Q: How does a nanobody grip a largely helical surface where greasy side chains lie among charged ones?

A: It has to cover the nonpolar parts without stripping water from charges that get no partner in return. The target here is UPF0310 protein C4N9_14525, from Pseudomonadota. All structures and changes in binding described here are computed, not measured.

Q: The target sequence is: MSVRNWIAVASADHVAKGRQGGFMQVNHGKEAPLRRLRPGDVVAYYSPRQQMRGGEPRQAFTALGVVADGPIYRGEMGNGDTAHRRDVTWQATQDAPIRPLLAHLSFGGPHWGAPFRYGLFEITAEDMAVIADAMRPA

The starting nanobody is: QVQLVESGGGLVQPGGSLRLSCAASGFTVSGSTMNWYRQVPGQGLEWVTSIYLPDLKTYADSVKGRFTVSRDNPKSTVSLQMNSLKPEDTGVYYCMAIVRRRGVTKHWGQGTQVTVSS

Computed backbone of the complex, before any changes:
Amino acid sequence: MSVRNWIAVASADHVAKGRQGGFMQVNHGKEAPLRRLRPGDVVAYYSPRQQMRGGEPRQAFTALGVVADGPIYRGEMGNGDTAHRRDVTWQATQDAPIRPLLAHLSFGGPHWGAPFRYGLFEITAEDMAVIADAMRPA
Amino acid sequence: QVQLVESGGGLVQPGGSLRLSCAASGFTVSGSTMNWYRQVPGQGLEWVTSIYLPDLKTYADSVKGRFTVSRDNPKSTVSLQMNSLKPEDTGVYYCMAIVRRRGVTKHWGQGTQVTVSS
């Protein structure tokens, strides 16, 4: 099976919870997007803002990892709600603003934000290499 | 100045193996994303593999399970072990580095020819 490269979208505070817990969620905890992922796939989180509502802009890649073995499962979001998750082996990284990278990304044209509205989309290996380089620890 | 020099290409029979090497200078290999591409006759450049962060490696579907990328940071080299070679693997193999200084720049080597033929 081929390894694929993905951008997932979530606010920075939600990404931080996933990093601490070793998991990912997308699209407010929906299952269907997670079924597109396979163990070994590479995921970079992009965070448009610090918090889901009313937060400051972030516009940065905030996590990078590899989808781990194991199934989709349900986890608690707090307040009794649940969301679907996949486990991820997150790498030690630093956040990387997206704007300086756009000129080097194949989707970096004037409408670069359009695919981000889907919450999870596939990118090329070359694009992931640009993102991962920008996120390397200081 | 950044330089990348590939070596190790050659003529090999189907099913054979080759080990390509990319000698890097002018930047820190351990802190960079290193890549292999190939140009197959009559086609554009095809991404083959990347190695970034300490040991995160990714491969194109066409080579997965047959090719292994590695790096030797003290020697400033990146290697591509190619096993179970097929005629479809014939092409010019390029090493490419993504280097961060005052921005992101991509640097390419001169390429090394791999020919898989009876």
């Amino acid at each position: 099976m081929s390894v694929r490269n993905w951008i997932a979208v979530a606010s920075a505070d939600h990404v931080a919870k996933g990093r601490q817990g070793g998991f990912m969620q997308v699209n407010h905890g929906k299952e269907a997007p997670l079924r597109r992922l396979r163990p070994g796939d590479v995921v970079a989180y992009y965070s448009p803002r610090q918090q889901m509502r009313g937060g400051e802009p972030r516009q940065a890649f905030t996590a990078l990892g590899v989808v781990a073995d194991g199934p989709i499962y349900r986890g608690e979001m707090g307040n009794g709600d649940t969301a679907h998750r996949r486990d991820v082996t997150w790498q030690a990284t630093q956040d990387a603003p997206i704007r300086p990278l756009l000129a080097h990304l194949s989707f970096g044209g004037p409408h670069w934000g359009a695919p981000f509205r889907y919450g999870l989309f596939e990118i090329t290996a070359e694009d992931m290499a640009v993102i991962a380089d920008a996120m390397r620890p200081a | 100045q950044v330089q990348l020099v590939e070596s190790g290409g050659g003529l090999v029979q189907p099913g054979g193996s080759l080990r390509l090497s990319c000698a890097a200078s002018g930047f820190t290999v351990s802190g960079s994303t290193m890549n292999w591409y190939r140009q197959v006759p009559g086609q554009g450049l095809e991404w083959v593999t990347s190695i970034y962060l300490p040991d995160l490696k990714t491969y194109a579907d066409s080579v997965k399970g047959r090719f292994t990328v590695s790096r030797d940071n003290p020697k400033s080299t990146v290697s591509l072990q190619m096993n179970s070679l097929k005629p479809e693997d014939t092409g010019v193999y390029y090493c490419m580095a993504i280097v961060r200084r005052r921005g992101v720049t991509k640097h390419w080597g001169q390429g090394t020819q791999v020919t898989v033929s009876s």

How are they numbered, and how do they meet?

A: Numbering runs sequentially along each chain, with no antibody scheme. The starting design has no reliable predicted placement.

Q: Trial 1 makes V99I and V104L in the binder's CDR3, with no known contacts to go on. What happens?

A: The modelled interaction gets stronger, and this becomes the current lead. L104 rests against target H104, while I99 finds no consistent partner. Leucine's longer reach may help, though the mutations are not tested separately.

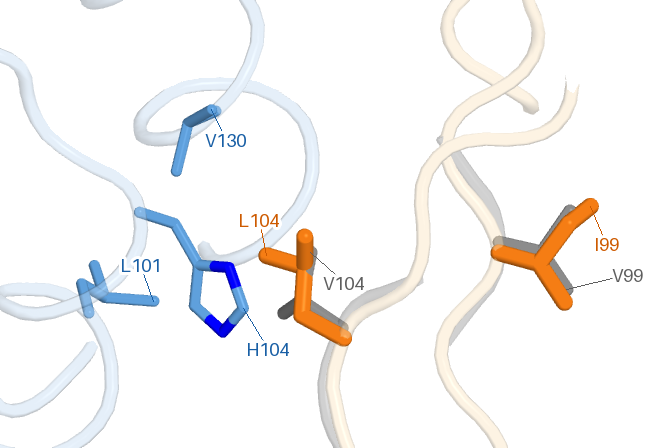
V104L and V99I near target L101, H104 and V130, with old side chains gray, new ones orange and target residues blue. The close-ups each come from a single predicted structure, whose polar contacts are dashed; some don't hold up in repeat predictions, and the text doesn't count them.

Q: Trial 2 combines L56K, T58I and L104I. Binder L56 lies against target V66, T58 grazes target V3 and V42, and L104 meets target H104. How does it fare?

A: The modelled interaction gets much weaker, and no dependable pose remains. A charged lysine beside a nonpolar valine is a plausible cost, but the two isoleucines may contribute.

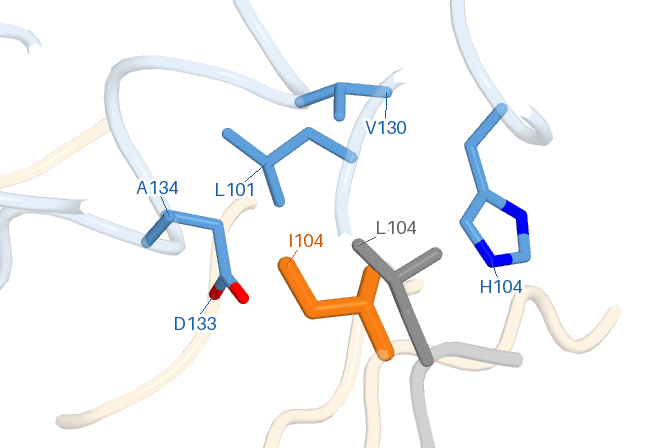
L104I overlaid on the earlier pose, near target L101, H104 and V130.

Q: Trial 3 tries T33Y and L104Y. In CDR1, T33 touches target A129 and D133, and L104 still meets target H104. What is the result?

A: A weaker modelled interaction, with the placement uncertain. Both mutations add large rings, which may not fit where compact side chains already reach the target.

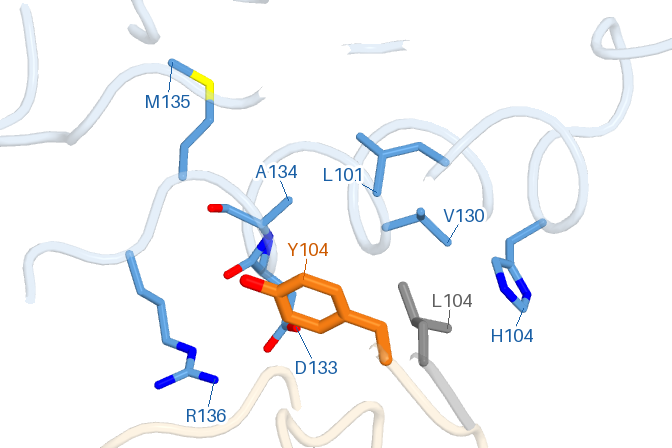
L104Y overlaid on the earlier pose, near target H104, V130 and D133.

Q: Trial 4 makes G31D, S32H, T33S and L56A. Binder G31 and S32 brush target R136, T33 sits on target A129 and D133, and L56 on target V66. What follows?

A: The modelled interaction gets much stronger, and all four carry forward in a shifted pose. D31 forms a salt bridge with target R136, H32 grazes target D133, and S33 hydrogen-bonds to D133 while staying against A129. A56 now meets target Q91, and binder Y52 gains a hydrogen bond to target N5, though binder Y37 and I98 lose packing. Better polar pairing probably helps, but no single mutation can take the credit.

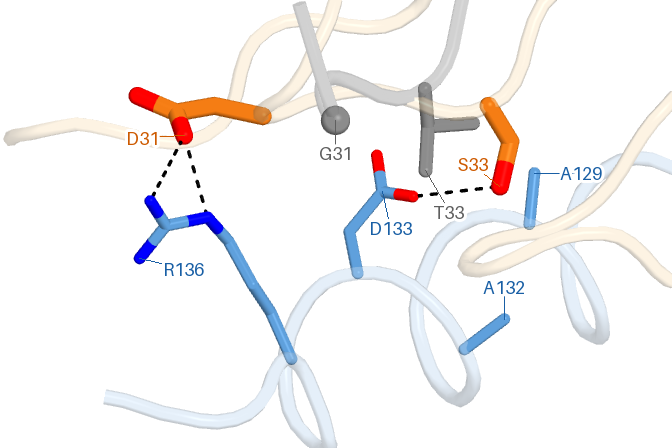
T33S and G31D near target A129, D133 and R136.

Q: Trial 5 changes CDR2 with L53Y and D55R. L53 lies against target D133 and R136, and D55 has a backbone hydrogen bond with target Q91. Where does that lead?

A: To a far weaker modelled interaction and no trustworthy pose. Tyrosine may crowd the site, and arginine reverses a charge in a loop that approaches target R136.

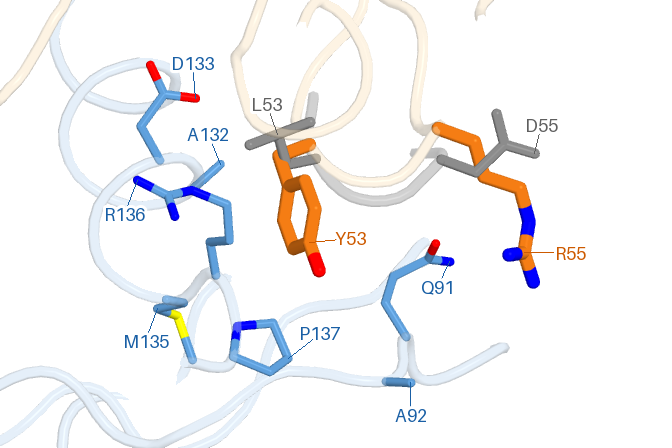
L53Y and D55R near target Q91, D133 and R136.

Q: Trial 6 makes Y52I, A56I and R100Y. Y52 hydrogen-bonds to target N5 and touches V42, M128, A129 and A132. A56 meets target Q91, and R100 lies along target L101 and H104. What changes?

A: The modelled interaction strengthens greatly, giving a new current lead. The pose shifts again, with I52 on target A129 and A132, and I56 on target V66 and Q91. Y100 packs against target L101, D133 and A134, with a backbone hydrogen bond to D133. Binder H32 gains a hydrogen bond to D133 as S33 loses one. Together, the new side chains seem to suit these nonpolar patches, even though Y52 had more partners than its replacement.

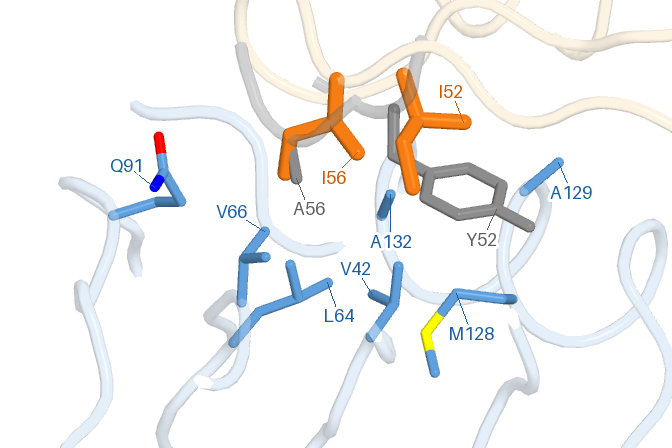
Y52I and A56I near target V66, Q91, A129 and A132.

Q: Trial 7 pairs M96Y with Y100K. M96 touches target E126, and Y100 covers target L101, D133 and A134. What is predicted?

A: A much weaker interaction. Y96 adds a hydrogen bond to target E126, but K100 holds no lasting contact, and binder H32 lets go of target D133. Losing the ring's packing is the likely cost, and a nearby aspartate does not guarantee lysine a salt bridge.

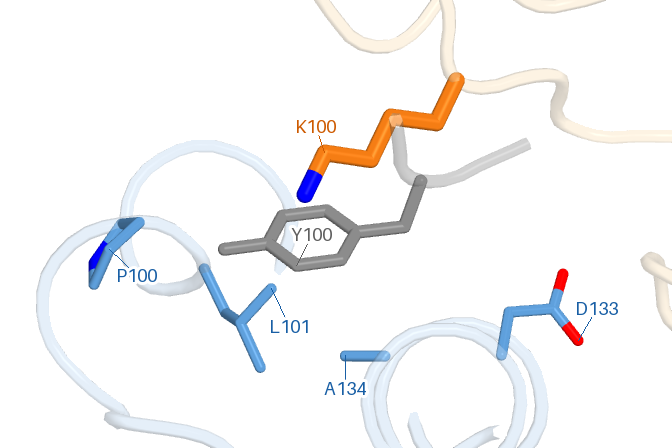
Y100K near target L101, D133 and A134.

Q: Trial 8 makes P54E and T58S, where P54 rests on target Q91 and T58 on target V3. How does it compare?

A: The modelled interaction is about the same, so the current lead stays. E54 only skims target Q91, and S58 target A125. Binder Y37 and W47 gain packing on target E126 while binder K106 loses its salt bridge there, changes that may offset each other.

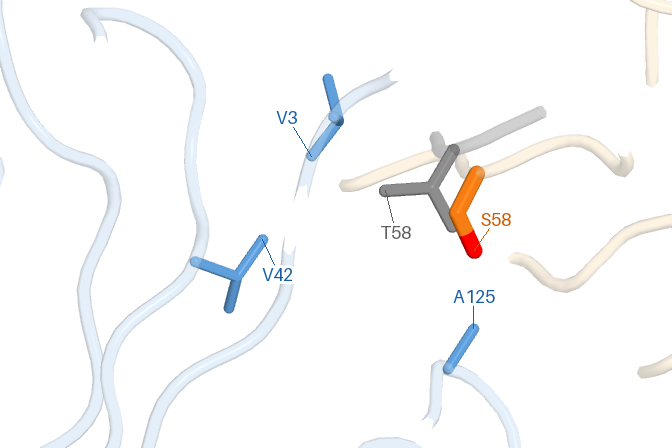
T58S near target V3, V42 and A125.

Q: Trial 9 tries S33P and L53F. S33 sits on target A129, hydrogen-bonds to its backbone, and has a backbone hydrogen bond with target D133. L53 touches target A132 and R136. What happens?

A: The modelled interaction weakens sharply. P33 still touches both partners but makes neither hydrogen bond, and F53 lies against target R136 and P137, away from A132. Proline has no hydroxyl or backbone NH, which could explain the loss, though phenylalanine may share the blame.

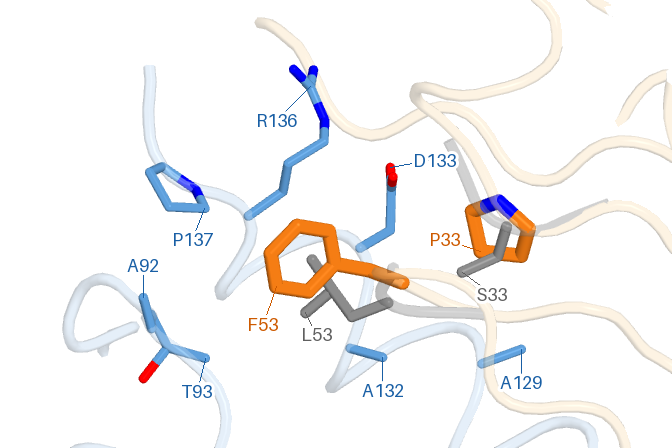
L53F and S33P near target A129, D133, R136 and P137.

Q: Trial 10 makes I98K, I99R, L104Q and K106N. I98 covers target A129, V130 and D133, and I99 grazes D133. L104 meets target H104 and V130, and K106 pairs with target E126. And the outcome?

A: The modelled interaction is far weaker, with no settled pose. Polar groups replace the hydrocarbon over target V130 and a salt bridge is removed, both probably costly.

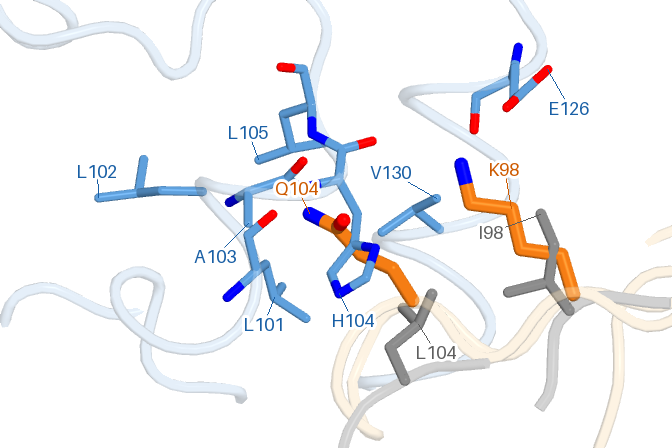
I98K and L104Q overlaid on the earlier pose, near target H104, E126 and V130.

Q: Trial 11 makes P54G and T58L, again starting from their contacts with target Q91 and V3. What comes of it?

A: The modelled interaction gets stronger, and both mutations join the current lead. L58 packs against target A125, while G54 hardly reaches target Q91. Binder Y37 and W47 settle on target E126, and binder K64 on target S2. Binder K106 loses its salt bridge, and D31 and L53 loosen from target R136. Trial 8 made a similar trade at E126 without a gain, so leucine's packing or glycine's flexibility may make the difference.

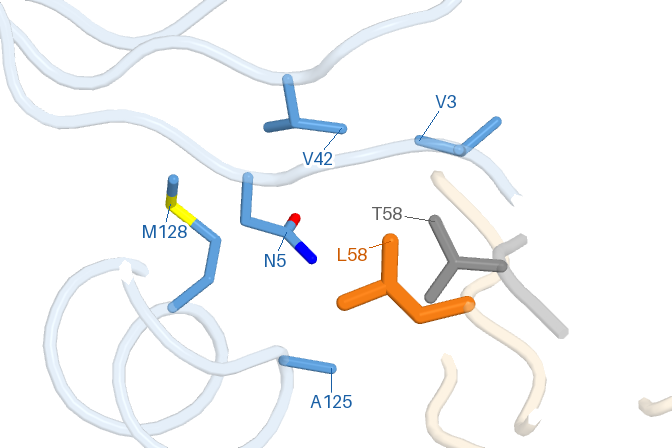
T58L near target V3, A125 and M128.

Q: Trial 12 combines S33L and G54Y. S33 is hydrogen-bonded to target A129 and D133, and G54 skims target Q91. How does that go?

A: The modelled interaction drops steeply, and the pose becomes uncertain. Leucine lacks a hydroxyl and is probably too large so close to the helix, though the tyrosine could also interfere.

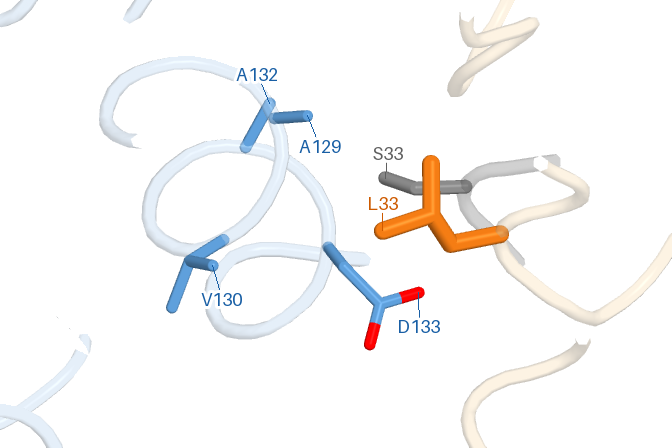
S33L near target A129, A132 and D133.

Q: Trial 13 makes H32N, K57T, Y100G and L104I. H32 hydrogen-bonds to target D133 and touches R136, and K57 has no regular partner. Y100 covers target L101, D133 and A134, and L104 meets target H104 and V130. What results?

A: A much weaker modelled interaction. N32 only brushes target R136, T57 remains unengaged, and G100 has just a backbone hydrogen bond to R136. I104 touches target L101 and H104 but leaves V130. Losing both rings around target D133 is a likely cause.

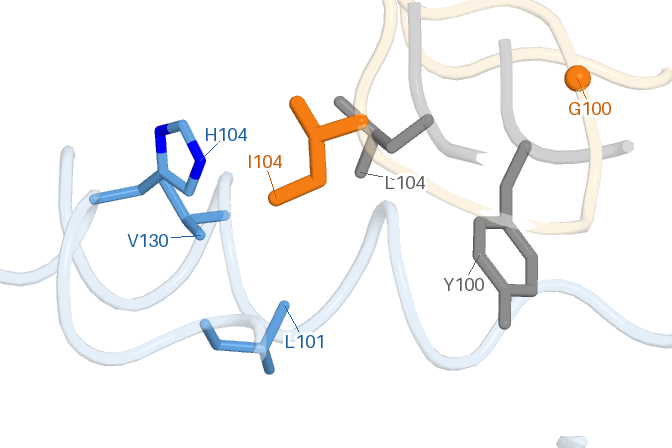
Y100G and L104I near target L101, H104 and V130, with the old binder overlaid on the new pose.

Q: Trial 14 tries S30G and S33T. S30 has no consistent contact, and S33 bonds to target A129 and D133. What is the effect?

A: The modelled interaction is essentially unchanged, and the current lead stands. G30 stays free, while T33 keeps both hydrogen bonds and also packs on target D133. A small side chain with a hydroxyl seems to be what this position needs.

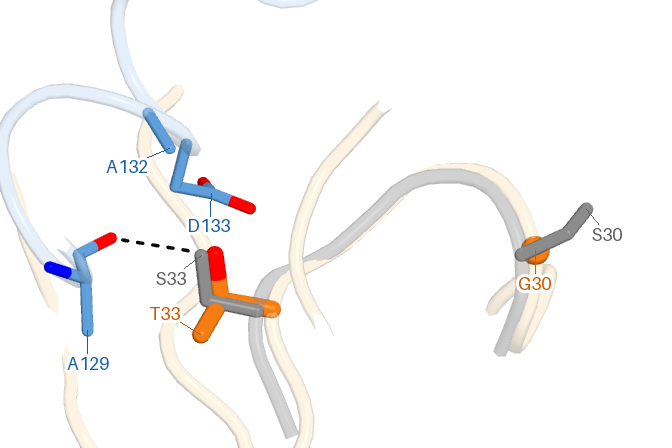
S33T and S30G near target A129, A132 and D133.

Q: Trial 15 makes D31A, S33T, L53Y and L104I. D31 grazes target D133 and R136, and S33 bonds to target A129 and D133. L53 nestles among target Q91, T93, A132 and M135, and L104 meets target H104 and V130. How does it fare?

A: The modelled interaction gets much weaker, leaving no reliable pose. S33T was tolerated in trial 14, so suspicion falls on the others. L53Y and L104I have each appeared in earlier losses, though never alone.

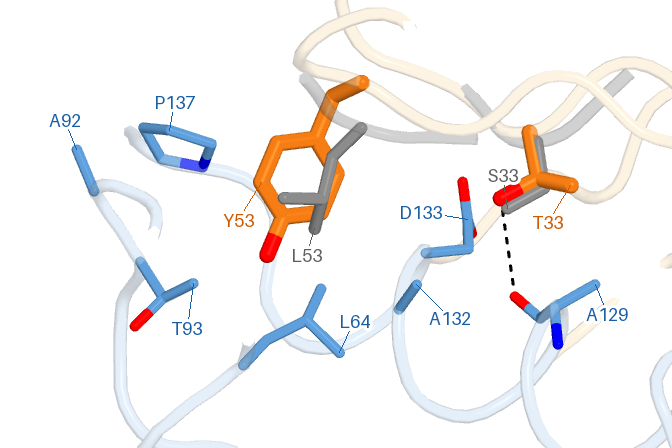
L53Y and S33T near target T93, A129, A132 and D133.

Q: Trial 16 combines S33Y, I52E, G54D and I99L. S33 bonds to target A129 and D133, and I52 covers target A129 and A132. G54 and I99 lightly touch target Q91 and D133, respectively. What is predicted?

A: A far weaker interaction, without a clear placement. Tyrosine probably crowds the helix, and glutamate would put a charge over alanines that cannot pair with it.

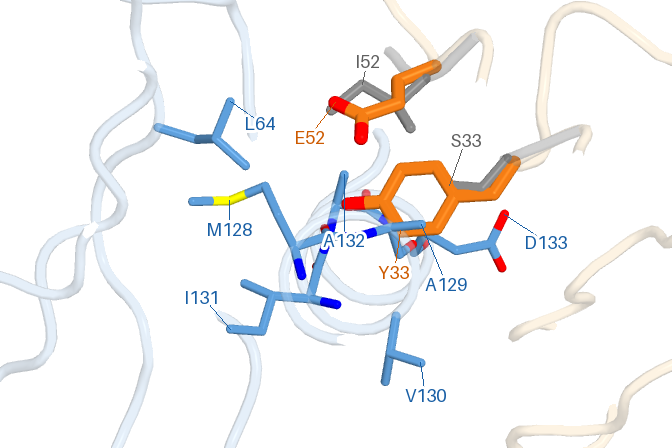
S33Y and I52E overlaid on the earlier pose, near target A129, A132 and D133.

Q: Trial 17 makes D31K, H32S, I98R and Y100G. D31 grazes target D133 and R136, and H32 bonds to D133. I98 covers target A129, V130 and D133, and Y100 target L101, D133 and A134. What follows?

A: The modelled interaction weakens greatly. K31, S32 and R98 hydrogen-bond to target R136, and G100 barely reaches it. R98 still touches target D133, but binder S33 leaves target A129 and binder L104 leaves target V130. The new polar contacts apparently cannot replace the lost nonpolar packing.

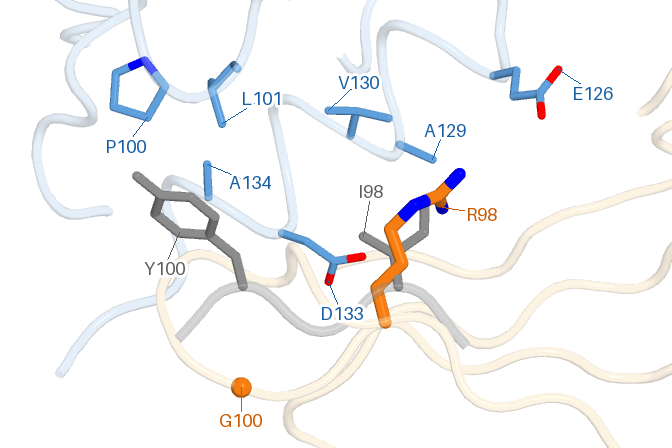
I98R and Y100G near target L101, A129, V130 and D133.

Q: Which design comes out best?

A: The one from trial 11, with a confidently predicted interface and a much stronger modelled interaction than the start. It carries G31D, S32H, T33S, Y52I, P54G, L56I, T58L, V99I, R100Y and V104L.

Its sequence is: QVQLVESGGGLVQPGGSLRLSCAASGFTVSDHSMNWYRQVPGQGLEWVTSIILGDIKLYADSVKGRFTVSRDNPKSTVSLQMNSLKPEDTGVYYCMAIIYRRGLTKHWGQGTQVTVSS

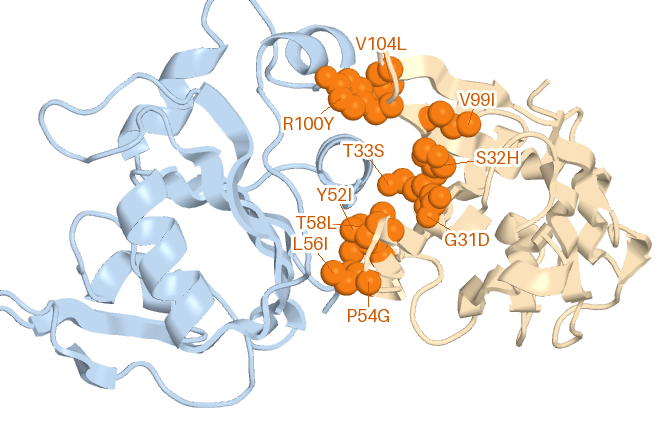
The final complex, with the target pale blue, the binder pale orange and side chains that differ from the start as orange spheres.

Q: What does this target want from a binder?

A: The predictions favor hydrophobic cover along the target helix from A125 to M135, with well-placed hydrogen bonds. Binder I52 and I98 cover target A129, A132 and V130, L53 meets target A132 and M135, and L58 meets target A125. At the flanks, binder I56 lies on target V66 and L104 on target H104, while framework Y37 and W47 engage target E126.

Around target D133, they favor binder histidine at 32, serine or threonine at 33 and tyrosine at 100. They disfavor bulk or proline at binder position 33, aromatic rings at 53, charges at 52, 56 or 98, and replacing Y100 or L104. Since every trial combines mutations, these single-position preferences remain inferences.